# Refining a nanobody against a YbjN domain-containing protein

The starting design is a nanobody that sits across the beta strands of its target, a YbjN domain-containing protein from Alphaproteobacteria.

Target sequence: MTVLNLSSDVSSDLPIDIVEQFVTGQGWHFRRVEDDEMAAEFRGKWCDYSLHFCWSQELSAFHFTCAFDIKIPVHKESEVSALLSLVNDRLWLGHFLIWQDEGIPMYRYSMPLRGSGISYEQIEDLMQTALAECEKYYPTFQYVVWGDKKPKDAVEAAISDPIGEA

Starting nanobody: EVQLVESGGGLVQPGGSLRLSCAASGSISRYLLIAWYRQAPGKGRELVAGINTFDRTNYADSVKGRFTISRDNAKNTLYLQMNSLRPEDTAVYYCAFVRFDKALLDPVKYWGQGTLVTVSS

A model of the two together, with the target as the first chain:
Amino acid sequence: MTVLNLSSDVSSDLPIDIVEQFVTGQGWHFRRVEDDEMAAEFRGKWCDYSLHFCWSQELSAFHFTCAFDIKIPVHKESEVSALLSLVNDRLWLGHFLIWQDEGIPMYRYSMPLRGSGISYEQIEDLMQTALAECEKYYPTFQYVVWGDKKPKDAVEAAISDPIGEA
Amino acid sequence: EVQLVESGGGLVQPGGSLRLSCAASGSISRYLLIAWYRQAPGKGRELVAGINTFDRTNYADSVKGRFTISRDNAKNTLYLQMNSLRPEDTAVYYCAFVRFDKALLDPVKYWGQGTLVTVSS
Repeated sequence: MTVLNLSSDVSSDLPIDIVEQFVTGQGWHFRRVEDDEMAAEFRGKWCDYSLHFCWSQELSAFHFTCAFDIKIPVHKESEVSALLSLVNDRLWLGHFLIWQDEGIPMYRYSMPLRGSGISYEQIEDLMQTALAECEKYYPTFQYVVWGDKKPKDAVEAAISDPIGEA
Repeated sequence: EVQLVESGGGLVQPGGSLRLSCAASGSISRYLLIAWYRQAPGKGRELVAGINTFDRTNYADSVKGRFTISRDNAKNTLYLQMNSLRPEDTAVYYCAFVRFDKALLDPVKYWGQGTLVTVSS
């Protein structure tokens, strides 16, 4: 095994510092919880999404979630699990999950950064992609939970109706 | 590690009110979600009400309009005002604070000891 040399040029900037620059430029409401953790809000079409950003020094990893304002009732958990399978098959970046104890749907993305940092442009692209997926698939959770649609029908409705109709 | 102590439980008649408090040993403003759960006899623990760092609240359908969650960051205290109590509200009520564990990349909950609320006619 080759011994790895740590570069003296490794940036001391935390990824959360770059996130703060980004959310400030967007004018989003945010709170820096710790040097390596931030919460923010994004006012979207369907709800005020709860955003969470974290840097893990132990894993050298950036972690992002975007939570919905929907609570999945226990009796709908099986249907929503099937929905997650169908939706996640269509994603190229990140995935949706249910925060198990709270029953809250959320989008999650993690990226290891050992040997590199994260750029402002990467944060920008992540946010654009993640929030677009959240806006696209949020209604499928409503359809299944409150509309009694089967998961397949909910996804078909979402992909047949363009997001961003103004 | 935060220590949480609930108080305010007791015996109350249907239609009555109680106010639960959860005193924290440290700052509550740094937690992403702080919440009340309850566990009725023979049942699992369920979310009753939560409040996030931006004061957005959520409630179980069974308590909407009757219960109000609030917090006082200066006193490091979480509250649950329970009005129009019903026998089915009988349970042990727990406060829980959720933080993100950076080594696990996963949420972790800290629980209080619980306070018993009994609603009986």

Residues are numbered sequentially along each chain, without an antibody numbering scheme. The nanobody's CDR1 lies near target E34, H52 and W99, while CDR2 covers the patch around target R31 and E41. CDR3 spans target C54, H63 and W99 and reaches acidic residues on either side. Framework Y37 hydrogen-bonds to target E102.

Each candidate adds substitutions to the best design so far. All structures and outcomes here are computational predictions, untested in the laboratory.

## 1. L32->F

In CDR1, L32 rests against target H52. With phenylalanine there, predicted affinity is essentially unchanged, and the starting design stays.

The ring contacts target W99 instead of H52, apparently trading one contact for another of similar value.

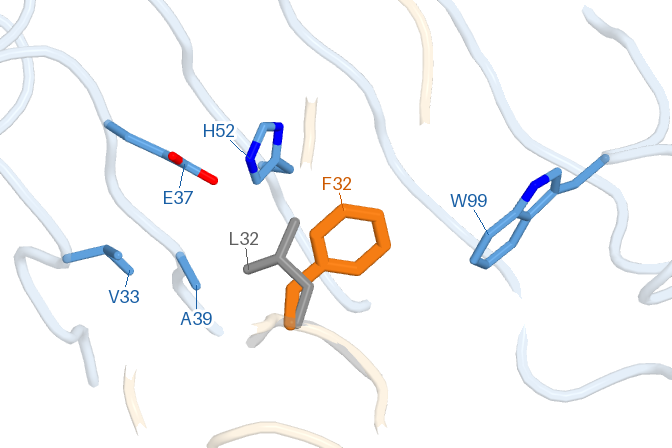
L32->F near target V33, H52 and W99, with the old side chain in gray, the new one in orange and target residues in blue. Throughout, dashed lines are the polar contacts of just the one model drawn; the discussion ignores those that don't recur across predictions.

## 2. F54->I/L105->S

CDR2's F54 lies on target H29, F30, R31, A39, A40 and E41, while CDR3's L105 meets target S56, L59 and H63. The candidate is predicted to bind far more weakly and is dropped.

No reliable pose emerges. Shrinking two hydrophobic side chains probably removes too much packing, though their effects cannot be separated.

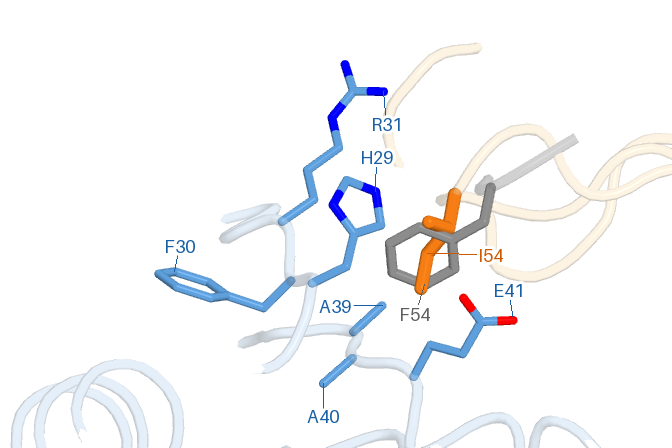
F54->I beside target H29 to R31 and A39 to E41.

## 3. F54->I/F100->Q

The same CDR2 substitution now accompanies a change at the binder's F100, which contacts target H52, C54 and H63. A large predicted loss follows, so neither is kept.

The binder's placement is uncertain. Flexible, polar glutamine may be a poor replacement for a ring lying against histidines, but isoleucine could also be responsible.

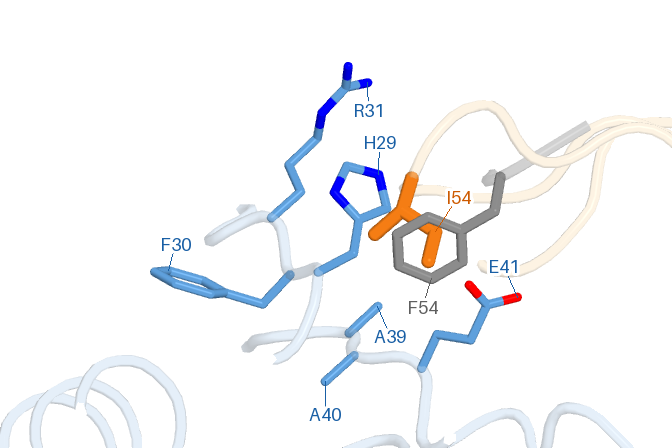
F54->I with target F30, R31, A40 and E41.

## 4. R30->W/K102->Y

The binder's R30 forms a salt bridge with target E34. Its K102 pairs with target E34, D36 and E37, touches C54 and makes a backbone hydrogen bond with S56. This candidate severely underperforms in silico and is set aside.

Its new contacts cannot be assigned with confidence. Removing two positive charges beside an acidic cluster is the likely cost.

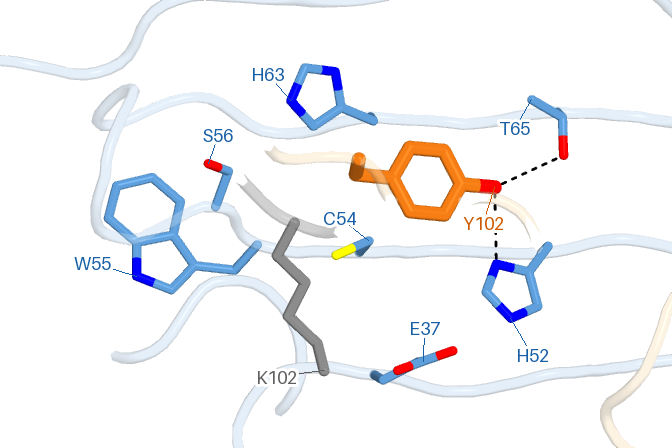
K102->Y near target E37, C54, S56 and H63.

## 5. F54->G/R56->Y

Both substitutions fall in CDR2, where F54 covers the patch around target F30 and A40, and R56 forms salt bridges with target E41 and D48. Predicted affinity decreases sharply, and the starting design remains.

The complex has no dependable arrangement. Glycine offers no side chain for packing and tyrosine no positive charge, so the loop plausibly loses both kinds of grip.

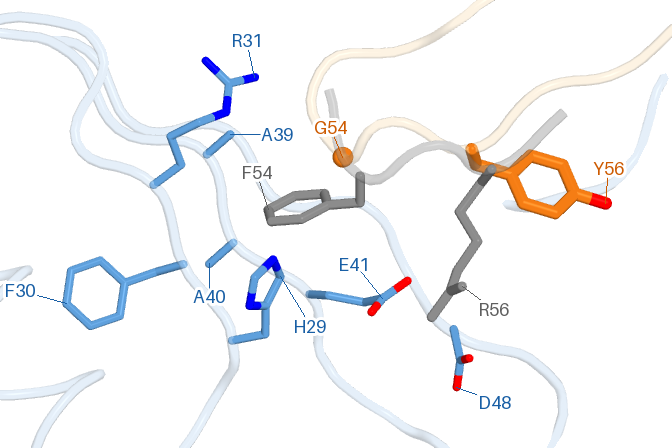
F54->G/R56->Y with target F30, R31, E41 and D48.

## 6. K102->Y

Here the only change is to the CDR3 lysine facing target E34, D36 and E37. The result is expected to be a much weaker binder and is discarded.

Again the pose is unresolved. This substitution alone is enough for a loss like that of candidate 4, suggesting that an aromatic ring cannot stand in for the lysine's charge.

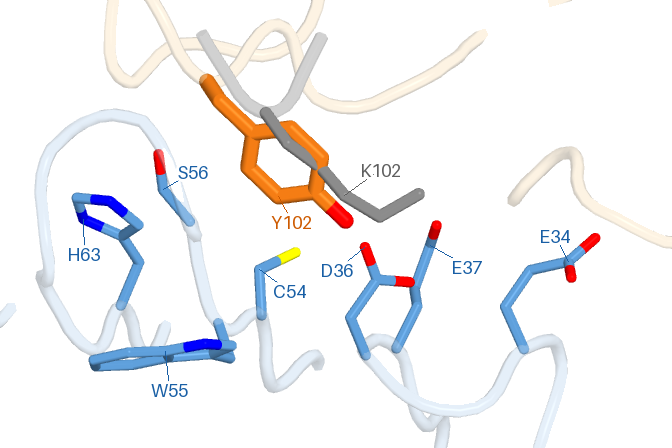
K102->Y beside target E34, D36, E37 and S56.

## 7. K102->I/L105->H

Within CDR3, isoleucine replaces the lysine at the target's acidic cluster, and histidine replaces the leucine against target S56, L59 and H63. The predicted loss is large, and neither goes forward.

With no trustworthy pose, the explanation rests on chemistry. Isoleucine cannot form salt bridges, and histidine may add a penalty by bringing polarity next to target L59.

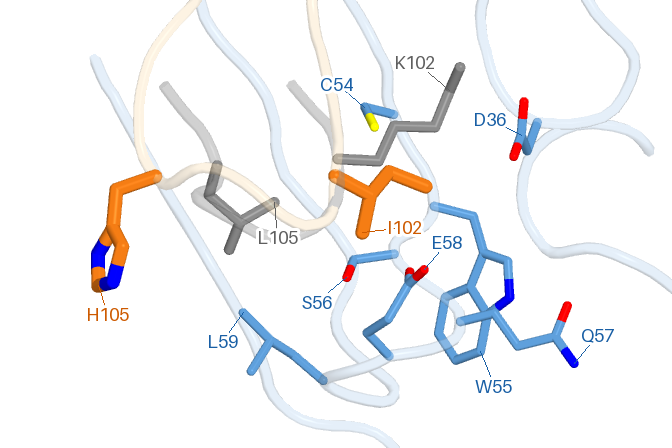
K102->I/L105->H overlaid on the earlier design's pose, near target D36, S56 and L59.

## 8. F54->Y/F100->T

The binder's F54, on the patch around target F30, gains a hydroxyl, while F100, against target H52, C54 and H63, loses its ring. This pair is predicted to bind much more weakly, leaving the starting design in place.

Its position on the target is unclear. Both candidates with a polar residue at binder position 100 fare poorly, hinting that the ring matters, but both also alter position 54.

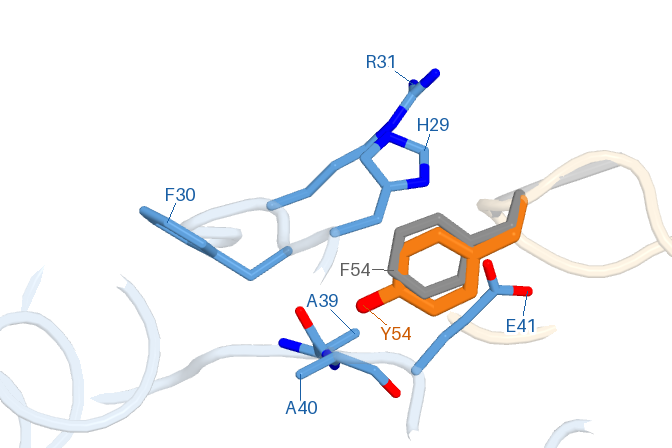
F54->Y overlaid on the earlier design's pose, near target H29, F30, R31 and E41.

## 9. P107->F

P107 in CDR3 touches target W99. With phenylalanine in its place, predicted affinity increases greatly, and this becomes the best design so far.

F107 keeps target W99 and also reaches H52, T65 and M106, probably filling a largely hydrophobic space that proline leaves open. Nearby, binder D106 gains a salt bridge with target R108. These gains appear to outweigh the loss of binder K102's packing against target E37 and of binder K109's salt bridge with target D101.

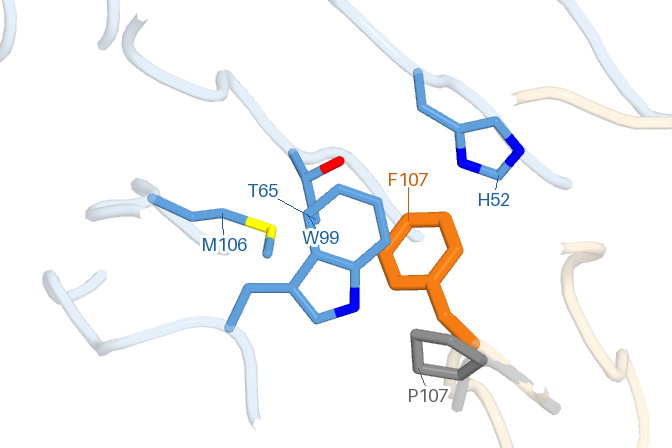
P107->F among target H52, T65, W99 and M106.

## 10. L33->F/F54->L

CDR1's L33 now only grazes target E102, while CDR2's F54 still covers target H29 to R31 and A39 to E41. The candidate is predicted to bind more tightly, and both substitutions are carried forward.

F33 makes no lasting contact with the target. L54 retains target F30, R31, A40 and E41, and neighboring binder D55 gains a salt bridge with R31. Leucine may preserve the essential packing while letting the loop settle differently, although neither substitution is tested alone.

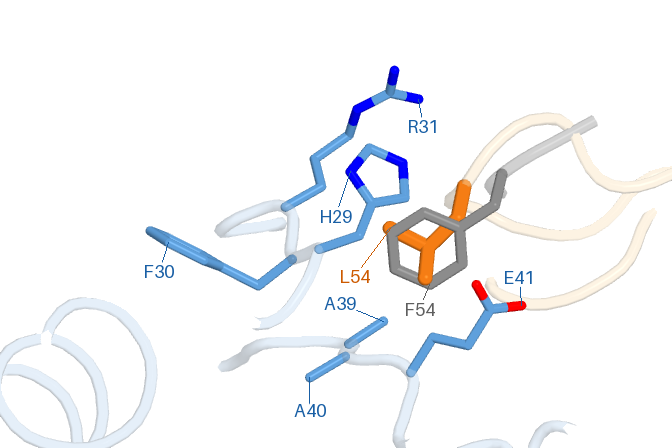
F54->L against target F30, R31, A40 and E41.

## 11. R30->T/R56->S

Two binder arginines become small polar residues: R30, paired with target E34, and R56, paired with target E41. The candidate underperforms the best design so far in silico, so both arginines stay.

T30 only brushes target V33 and E34, and S56 has no consistent partner. The lost salt bridges are the likely cause.

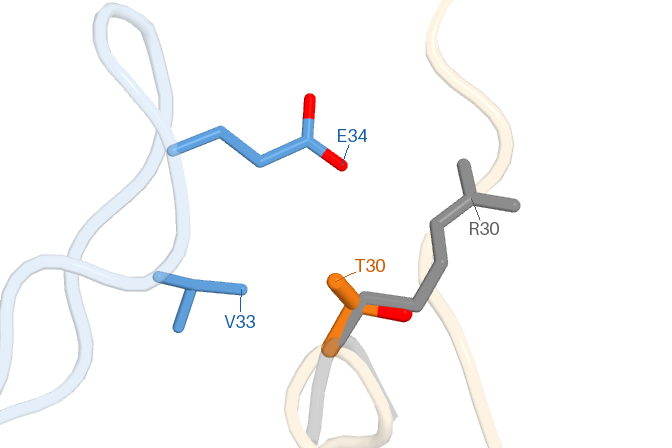
R30->T near target V33 and E34.

## 12. R30->S/L32->F

In CDR1, R30 pairs with target E34 and L32 leans on target H52. Replacing both gives what is expected to be a weaker binder, which is not kept.

S30 scarcely reaches target V33, while F32 contacts target H52 and W99. Some contacts form elsewhere, but binder D55 loses target R31, L105 loses target H63 and F107 loses target H52. Since L32->F is neutral in the starting design, the missing arginine is a reasonable suspect, though F32 may also compete with the newer F107.

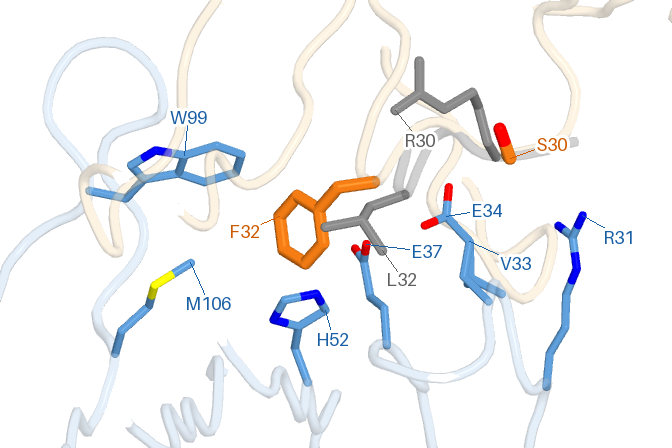
R30->S/L32->F with target V33, E34, H52 and W99.

## 13. T53->I/D106->E

CDR2's T53 touches target R31 and A39 and makes a backbone hydrogen bond with R31. CDR3's D106 forms a salt bridge with target R108. Together the substitutions bring a predicted gain, and both join the best design so far.

I53 lies against target R31 and V33, E106 has no stable target contact, and binder K109 gains packing against target E102. Added hydrophobic contact with V33 may help, but the contacts do not fully explain a gain that costs a hydrogen bond and a salt bridge.

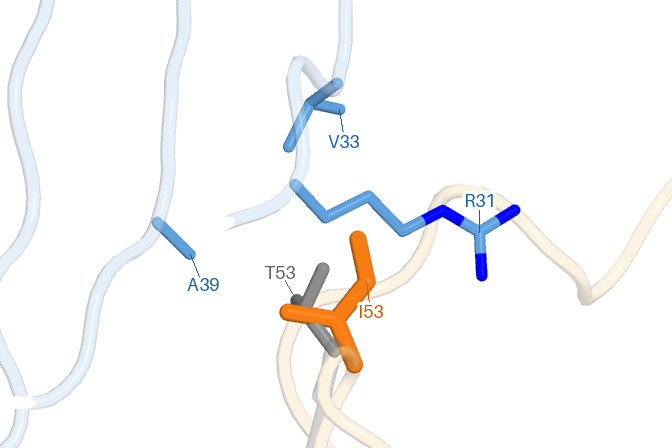
T53->I beside target R31, V33 and A39.

## 14. L32->V/R56->L

The binder's L32 contacts target H52, and its R56 pairs with target E41 while lying near the positively charged target R43. Predicted affinity falls steeply, and the candidate is dropped.

V32 makes only glancing contact with target E37 and H52, as L56 does with target E41. Shorter reach and a lost salt bridge probably outweigh any relief from charge repulsion.

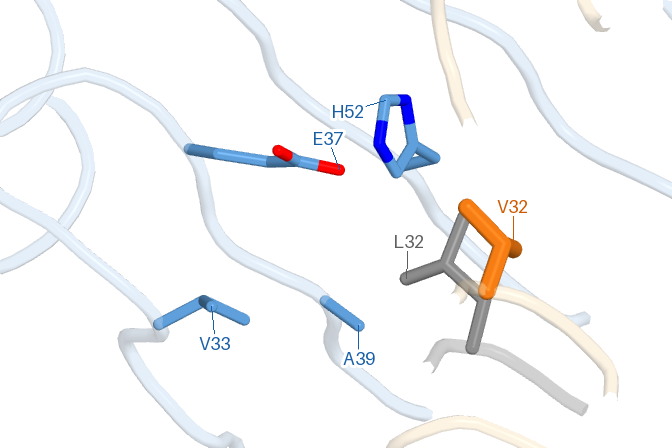
L32->V near target V33, E37, A39 and H52.

## 15. L105->Y

L105 in CDR3 sits against target L59 and H63. The tyrosine variant is predicted to bind far more weakly, so leucine stays.

Y105 keeps both contacts and adds hydrogen bonds to target S110 and the backbone of target F62. However, binder K102 loses its backbone hydrogen bond with target S56. The larger ring may displace CDR3, a reminder that extra local contacts need not improve the whole interface.

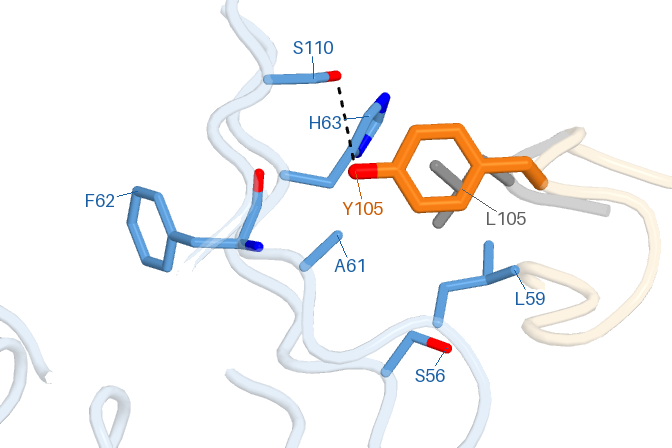
L105->Y among target S56, L59, F62, H63 and S110.

## The resulting design

Candidate 13 is the best overall. It carries L33->F/T53->I/F54->L/D106->E/P107->F, has a confidently modelled interface and is predicted to bind far more tightly than the starting design.

Final sequence: EVQLVESGGGLVQPGGSLRLSCAASGSISRYLFIAWYRQAPGKGRELVAGINILDRTNYADSVKGRFTISRDNAKNTLYLQMNSLRPEDTAVYYCAFVRFDKALLEFVKYWGQGTLVTVSS

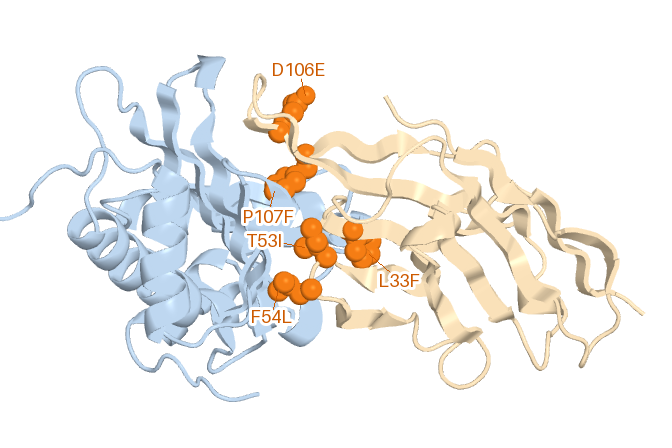
The final complex, with the target in pale blue, the binder in pale orange and side chains that differ from the start as orange spheres.

## What this target wants from a binder

The predictions favor a CDR3 that combines hydrophobic packing with a well-placed positive charge. Single substitutions give the clearest evidence: phenylalanine at binder position 107 against target H52, W99 and M106, lysine at 102 facing target E34, D36 and E37, and leucine rather than tyrosine at 105 beside target L59 and H63. Paired substitutions also support keeping the binder's F100 over target H52, C54 and H63.

In CDR2, the favored design places aliphatic I53 and L54 around target R31 and keeps R56 for target E41. In CDR1, it retains R30 and keeps L32 against target H52. These preferences rest mostly on paired changes and are less certain, and the binder's F33 and E106 have no demonstrated benefit of their own.

The predictions argue against removing positive charges that face the target's acidic residues, putting small or polar side chains at the hydrophobic contacts, and adding bulk at binder position 105.